Nanobody design against enterococcal PTS glucose transporter subunit IIA

The target was PTS glucose transporter subunit IIA from Enterococcus, possibly a single domain of it: MIVLDGIFLYLKEGIKVFFYKKNKINLYNPVDGNVKFIDESTDPVFAQKLLGDGFIVEPQKGSIYSPVNGRVTTIFPTKHAIGLTTSNGDELLLHMGINTVEMKGDGFEIFTKENELVTQDTLLAEIDINKIKERGYSSEIIVVITKNEKDFVVLNNIGILPHSKEIGSLSNGM

The starting nanobody, numbered sequentially along the chain: DVQLQASGGGSVQAGGSLRLSCVASQNIDSMRFLGWYRQVPGSQRERVALIMDVFIRYAGSVEGRFTISRDNAKNSIYLQMNNLKPEDSAVYYCRAVRNTEYWGQGTQVTVSS

Here is the predicted structure of the unmutated complex.
Amino acid sequence: MIVLDGIFLYLKEGIKVFFYKKNKINLYNPVDGNVKFIDESTDPVFAQKLLGDGFIVEPQKGSIYSPVNGRVTTIFPTKHAIGLTTSNGDELLLHMGINTVEMKGDGFEIFTKENELVTQDTLLAEIDINKIKERGYSSEIIVVITKNEKDFVVLNNIGILPHSKEIGSLSNGM
Amino acid sequence: DVQLQASGGGSVQAGGSLRLSCVASQNIDSMRFLGWYRQVPGSQRERVALIMDVFIRYAGSVEGRFTISRDNAKNSIYLQMNNLKPEDSAVYYCRAVRNTEYWGQGTQVTVSS
Repeated sequence: MIVLDGIFLYLKEGIKVFFYKKNKINLYNPVDGNVKFIDESTDPVFAQKLLGDGFIVEPQKGSIYSPVNGRVTTIFPTKHAIGLTTSNGDELLLHMGINTVEMKGDGFEIFTKENELVTQDTLLAEIDINKIKERGYSSEIIVVITKNEKDFVVLNNIGILPHSKEIGSLSNGM
Repeated sequence: DVQLQASGGGSVQAGGSLRLSCVASQNIDSMRFLGWYRQVPGSQRERVALIMDVFIRYAGSVEGRFTISRDNAKNSIYLQMNNLKPEDSAVYYCRAVRNTEYWGQGTQVTVSS
């Protein structure tokens, strides 16, 4: 028997009825700052969702925490972006600033590593907001869902919020 | 503007391989990310593969079988498709994004049972 609002698998021989449900994937504010919808990004590639749906934060501080409970999959050599997965297999990109790849790691310090399990309270990076702005870049923090283009973000809390606060959820489009 | 020319499609038996190519009319060095998408008539276009520097991601249905790559010297994007299945049959489109998106014209892939 298969139940579709959770995935259930019968194992014959009665050893166990294996079933699991997709967990709700919460999204957390990665940084003290002003949480906004992704279409408010000053970068049209992010604002038009060309990479995927997500949200942005205008940071007030430089301490960047994980936006999800999950695992670090990728740390860019330029330290401006971090890839993450969730228990449901969702994939996200945490992108710190706009065009900040051009800073070649200057102003970015990473405190995590590939394959590390992380929570909303895990510090991932420190960014030097003043240096980013002095170089002529936006310090905007962008979180995008990159696995399935039908996936979307539901924000329940916006505005100026502390880091690690639950601000919404990831929904799988079907 | 940037033009993308997709090629390499064709007919193949299940289990076979194809290599798709996409040549850009300008340098792809400055592209922020590159991808391959596919579309079956009557369905929405779906993302198959994405490459953004070291960040490479695949649709679950093709992971382990498909490999996206780029050759900046040839302004080219590739999709190596191995162990093809009938459900991989579609028109495949390359995509490049700088400040806006650019699409190839598509190349048909047909996989027979």

All structures and binding effects here are model predictions, and experiments might show something different.

Candidate 1. With V54F/R98G in place, the binder was predicted to outbind the starting design. In CDR2, V54 had rested against the target's F76 and P77, while F54 kept F76 and reached V101 in place of P77. In CDR3, R98 had only grazed target V45, and G98 made no lasting contact. The binder's R32 also picked up target N99. An aromatic ring beside F76 plausibly buried more nonpolar surface, although neither edit was tested alone. Both were carried forward, and this design became the parent.

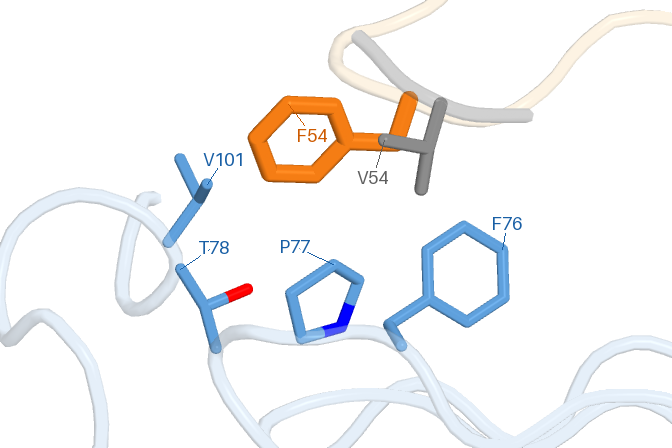
V54F near target F76, P77, T78 and V101, with the old binder laid onto the new pose, the old side chain gray, the new one orange and target residues blue. These views use one predicted model apiece and draw its polar contacts as dashes; the discussion ignores those that don't recur across predictions.

Candidate 2. The binder with R32L/F33I fell far short of the parent in predicted binding. In the parent's CDR1, R32 formed a salt bridge with target D43 and a hydrogen bond with N99, and F33 lay across the hydrophobic patch of target V45, L50 and L51. The variant could not be placed reliably on the target, so its contacts were unknown. Losing the charge, the ring or both may have unseated the loop.

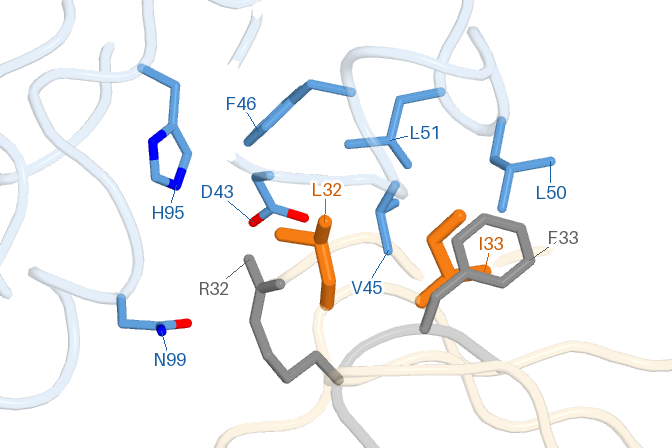
R32L/F33I, with target residues including D43, V45, L50, L51 and N99.

Candidate 3. With F55W/V97L in place, predicted binding dropped sharply. W55 in CDR2 kept the phenylalanine's contacts with target F76, L93 and T146 but lost L51. In CDR3, L97 met target P44 and V45, whereas V97 had touched target L50. The binder's F54 gained T78, but framework residue R47 lost its hydrogen bond to the target's L51 backbone. The bulkier side chains may have nudged the binder off that loop.

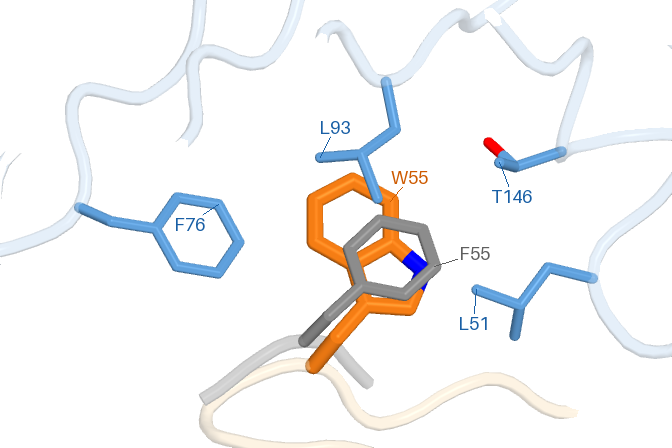
F55W among target L51, F76, L93 and T146.

Candidate 4. L50A/R57Y made modelled binding weaker. Shortening the binder's L50 in CDR2 removed its contact with target L51, which the binder's R47 now touched. Y57 gave up the arginine's salt bridge with target E91, lying instead along T146 and K147 and hydrogen bonding to the K147 backbone. The new contacts apparently did not repay the loss of a hydrophobic contact and a charge pair.

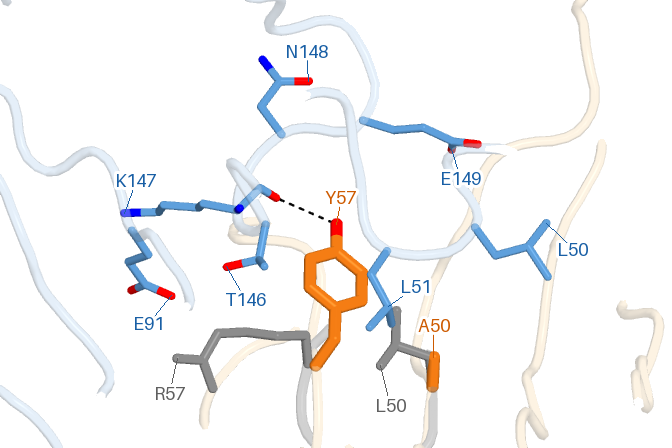
L50A/R57Y, with target residues including L51, E91, T146 and K147.

Candidate 5. Set against the parent, the L50F/Y58R variant was predicted to bind much more weakly. The binder's F50 touched target L51 as the leucine had. Y58 had only brushed target K147, and R58 found no steady partner. Elsewhere in CDR2, R57 gained contacts with target E91 and T146, but F54 lost V101 and F55 lost L51. The small changes at the edited sites did not explain so large a drop, though the loop may have been seated differently.

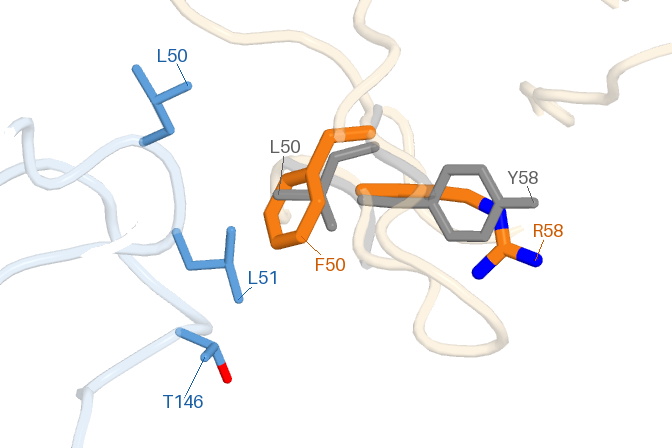
L50F/Y58R beside target L50, L51 and T146.

Candidate 6. With R32K in place, the binder appeared to match the parent in predicted binding. The lysine preserved the salt bridge with target D43 and the hydrogen bond with N99, and also lay against V45. One long, positively charged side chain seemed to serve as well as another here. With no gain, the parent kept R32.

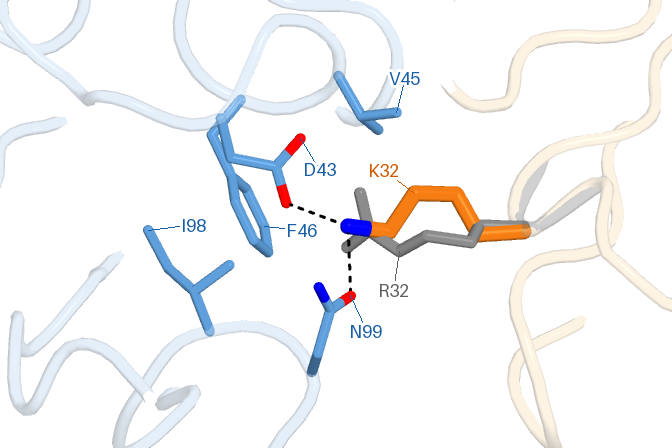
R32K, with target residues including D43, V45 and N99.

Candidate 7. The binder with D53T was predicted to underperform the parent by a wide margin. D53 in CDR2 had touched target V101, while T53 held no stable contact. The binder's R47 also lost its hydrogen bonds to the backbone of target L51 and T146, and R32 lost its packing against N99. This lone edit showed how sensitive position 53 was. Removing the carboxylate near target H80 and H95, or adding a branch next to the backbone, may have unsettled the wider interface.

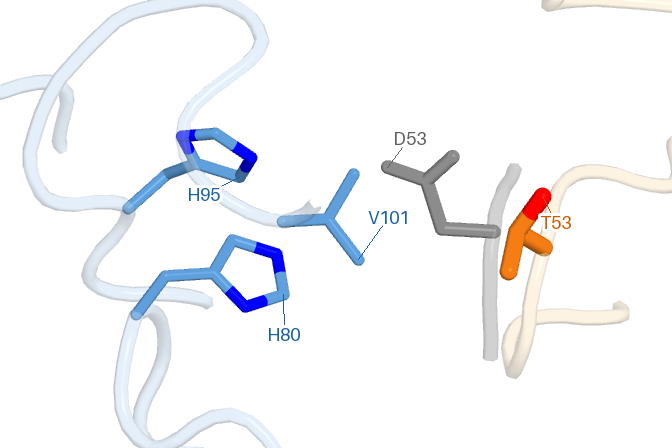
D53T near target H80, H95 and V101.

Candidate 8. With F33P/D53Y in place, computed binding fell steeply. No trustworthy arrangement of the complex emerged. The edits removed the ring that had covered target V45, L50 and L51, and the small acid beside target V101. Proline restricts the backbone and tyrosine needs far more room than aspartate, so either could have been responsible.

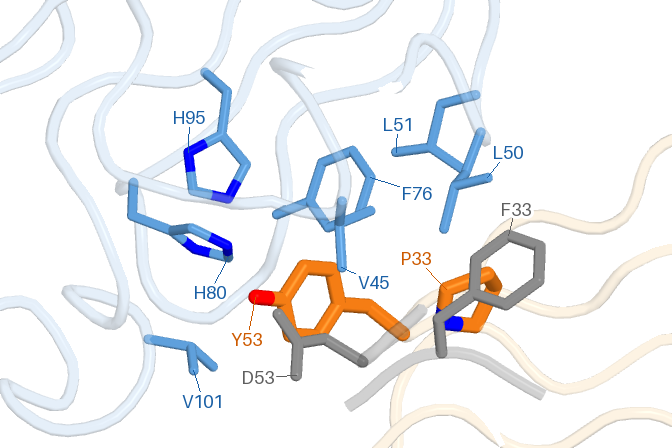
F33P/D53Y, with target residues including V45, L50, L51, H80, H95 and V101.

Candidate 9. R32W/R95M made predicted binding far weaker. W32 left target D43 and N99 for F46, L51, H95 and V101, and the binder shifted on the target. M95 in CDR3 still touched target L50, as the arginine had. The binder's Y37 gained contacts with target L50, and M52 reached F76, but F33 lost target V45 and L50, and R47 lost a hydrogen bond to that leucine's backbone. The tryptophan may have found a hydrophobic site at the expense of the existing fit.

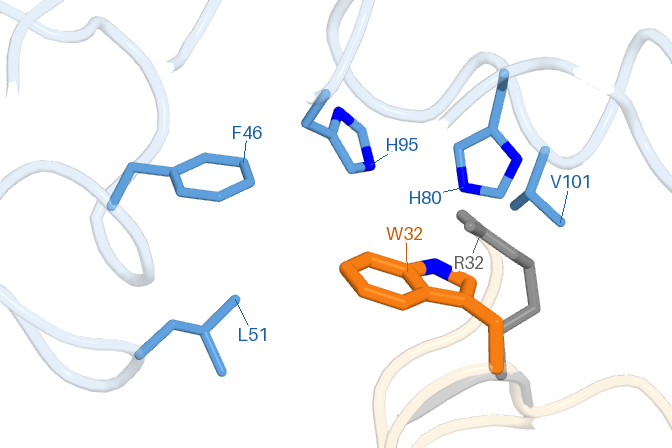
R32W near target F46, L51, H80, H95 and V101, with the old binder laid onto the new pose.

Candidate 10. Compared with the parent, the M52L/F55W variant bound more weakly in the prediction. M52 in CDR2 had spanned target V45, F46 and L51, while L52 reached only L51. W55 retained the phenylalanine's partners, target L51, F76, L93 and T146, and the binder's D53 lost V101. The shorter reach of leucine was a plausible cause, although tryptophan at 55 had also been present in the weakened candidate 3.

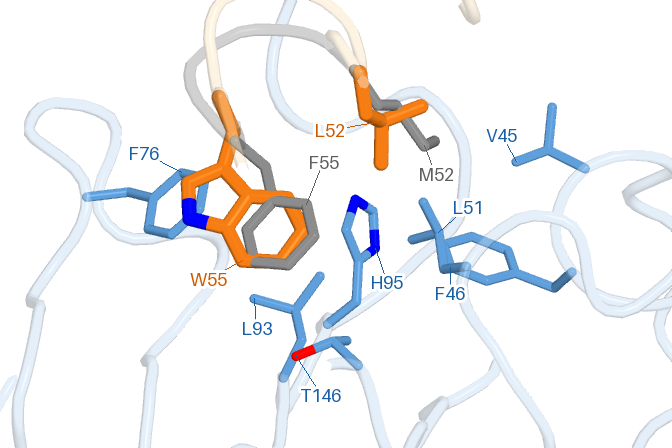
M52L/F55W, with target residues including V45, F46, L51, F76, L93 and T146.

Candidate 11. With E101L in place, the binder was expected to underperform the parent. This CDR3 position lay at the rim, where the glutamate had just skimmed target Q48 and the leucine only skimmed Q48 and L50. Meanwhile the binder's V97 lost target L50, and R47 lost its hydrogen bond to the T146 backbone. A hydrophobic side chain seemed to have little to bury there.

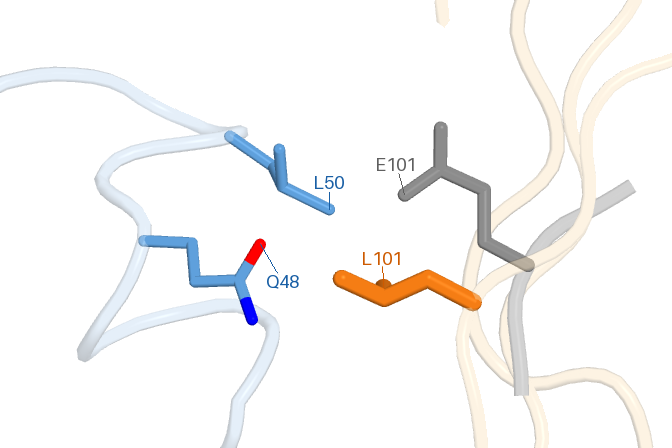
E101L beside target Q48 and L50.

Candidate 12. The binder with M52F was predicted to outbind the parent. F52 touched the same target residues as the methionine, V45, F46 and L51, and the only loss was the packing of the binder's R32 against target N99. The partners alone did not explain the gain, but a broad, rigid ring probably filled this hydrophobic site better than a flexible chain. The edit was kept in the new parent.

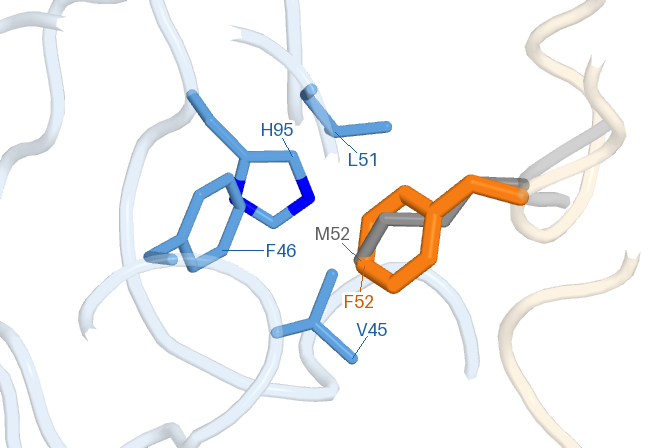
M52F among target V45, F46, L51 and H95.

Candidate 13. With D53E/F55L in place, predicted binding rose. D53 had touched only target V101, whereas the longer E53 hydrogen bonded to H80 and H95 and lay against F76 and V101. L55 kept target T146 but gave up L51, F76 and L93. The binder's F52 gained H95, and F54 traded V101 for P77. The extra methylene apparently brought the carboxylate within reach of the histidines, and the smaller residue at 55 may have let the loop settle. Both edits passed into the parent, their separate contributions unknown.

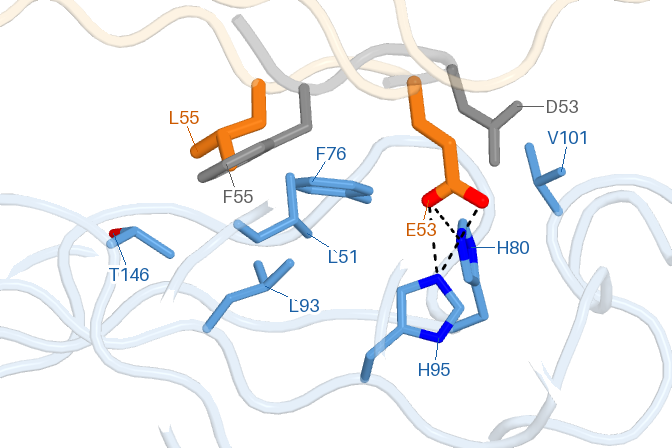
D53E/F55L, with target residues including F76, H80, L93, H95 and T146.

Candidate 14. R32Y/R95N weakened predicted binding. Y32 replaced the salt bridge to target D43 with a hydrogen bond and also leaned on V45. N95 lost the arginine's contact with target L50, as did the binder's nearby V97. Since position 32 stayed engaged, the loss of CDR3's hold on that leucine was a plausible cause, though the edits were not separated.

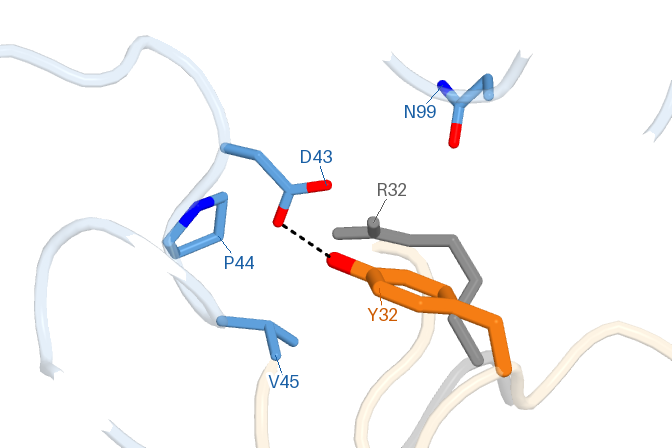
R32Y near target D43, P44, V45 and N99.

Candidate 15. Next to the parent, the E53D/F54N variant was modelled as a much weaker binder. Back at aspartate, position 53 lost its hydrogen bonds to target H80 and H95 and hardly reached V101. N54 kept target F76 but not P77. The binder's F52 lost H95, and L55 moved from T146 to L51. The result suggested that the glutamate's reach, the ring at 54 or both mattered.

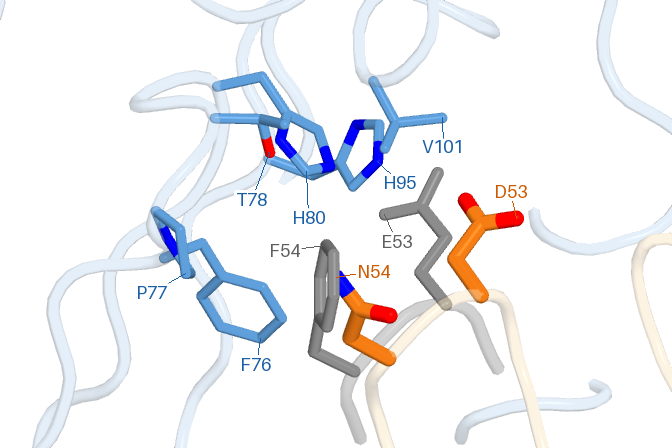
E53D/F54N, with target residues including F76, P77, H80, H95 and V101.

Candidate 16. With R32E/L50F in place, predicted binding appeared level with the parent's. E32 put a negative charge close to target D43, where there had been a salt bridge, and touched V45. The binder's F50 kept the contact with target L51. Unless the edits offset each other, the salt bridge was worth little. Tolerance of F50 also cast suspicion on Y58R in candidate 5, although the parent had changed since then. Neither edit was kept.

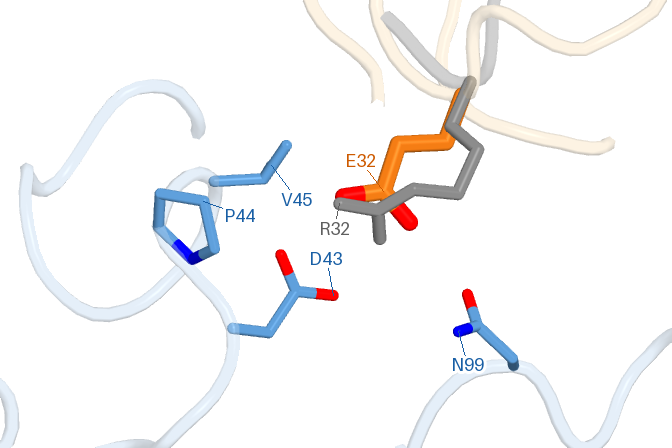
R32E near target D43, P44, V45 and N99.

The best design was candidate 13, which carried M52F/D53E/V54F/F55L/R98G. It had a confidently modelled interface and was predicted to bind far better than the start: DVQLQASGGGSVQAGGSLRLSCVASQNIDSMRFLGWYRQVPGSQRERVALIFEFLIRYAGSVEGRFTISRDNAKNSIYLQMNNLKPEDSAVYYCRAVGNTEYWGQGTQVTVSS

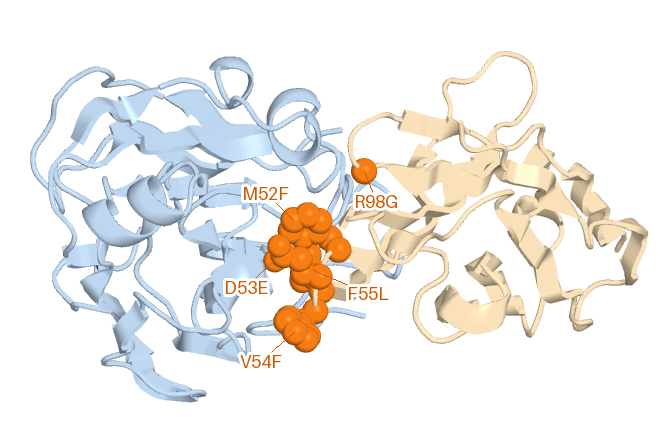
The whole final complex, with the target pale blue, the binder pale orange and side chains that differ from the start as orange spheres.

The predictions favored a binder that covered the target's hydrophobic V45, F46, L50 and L51 with phenylalanines at 33 and 52, supported by the binder's L50, R95 and V97. M52F was the only gain traced to a single edit. They also favored a glutamate at 53 reaching target H80 and H95, an aromatic ring at 54 against F76 and P77, and leucine at 55 beside T146. The binder's R47 held the backbone of target L50 and L51 and met E149, while R57 paired with E91. Position 32 was more forgiving, accepting lysine and, alongside L50F, even glutamate.

The predictions disfavored threonine at 53 and leucine at the binder's rim position 101, each tested alone. With less certainty, because the edits came in pairs, they argued against removing the rings at 33 or 54, placing a bulky aromatic at 32 or 53, using tryptophan at 55 or leucine at 52 or 97, shrinking the binder's L50, and replacing R57, Y58 or R95. Several weaker candidates also lost R47's hydrogen bonds to the target backbone, which made those bonds worth checking after any edit.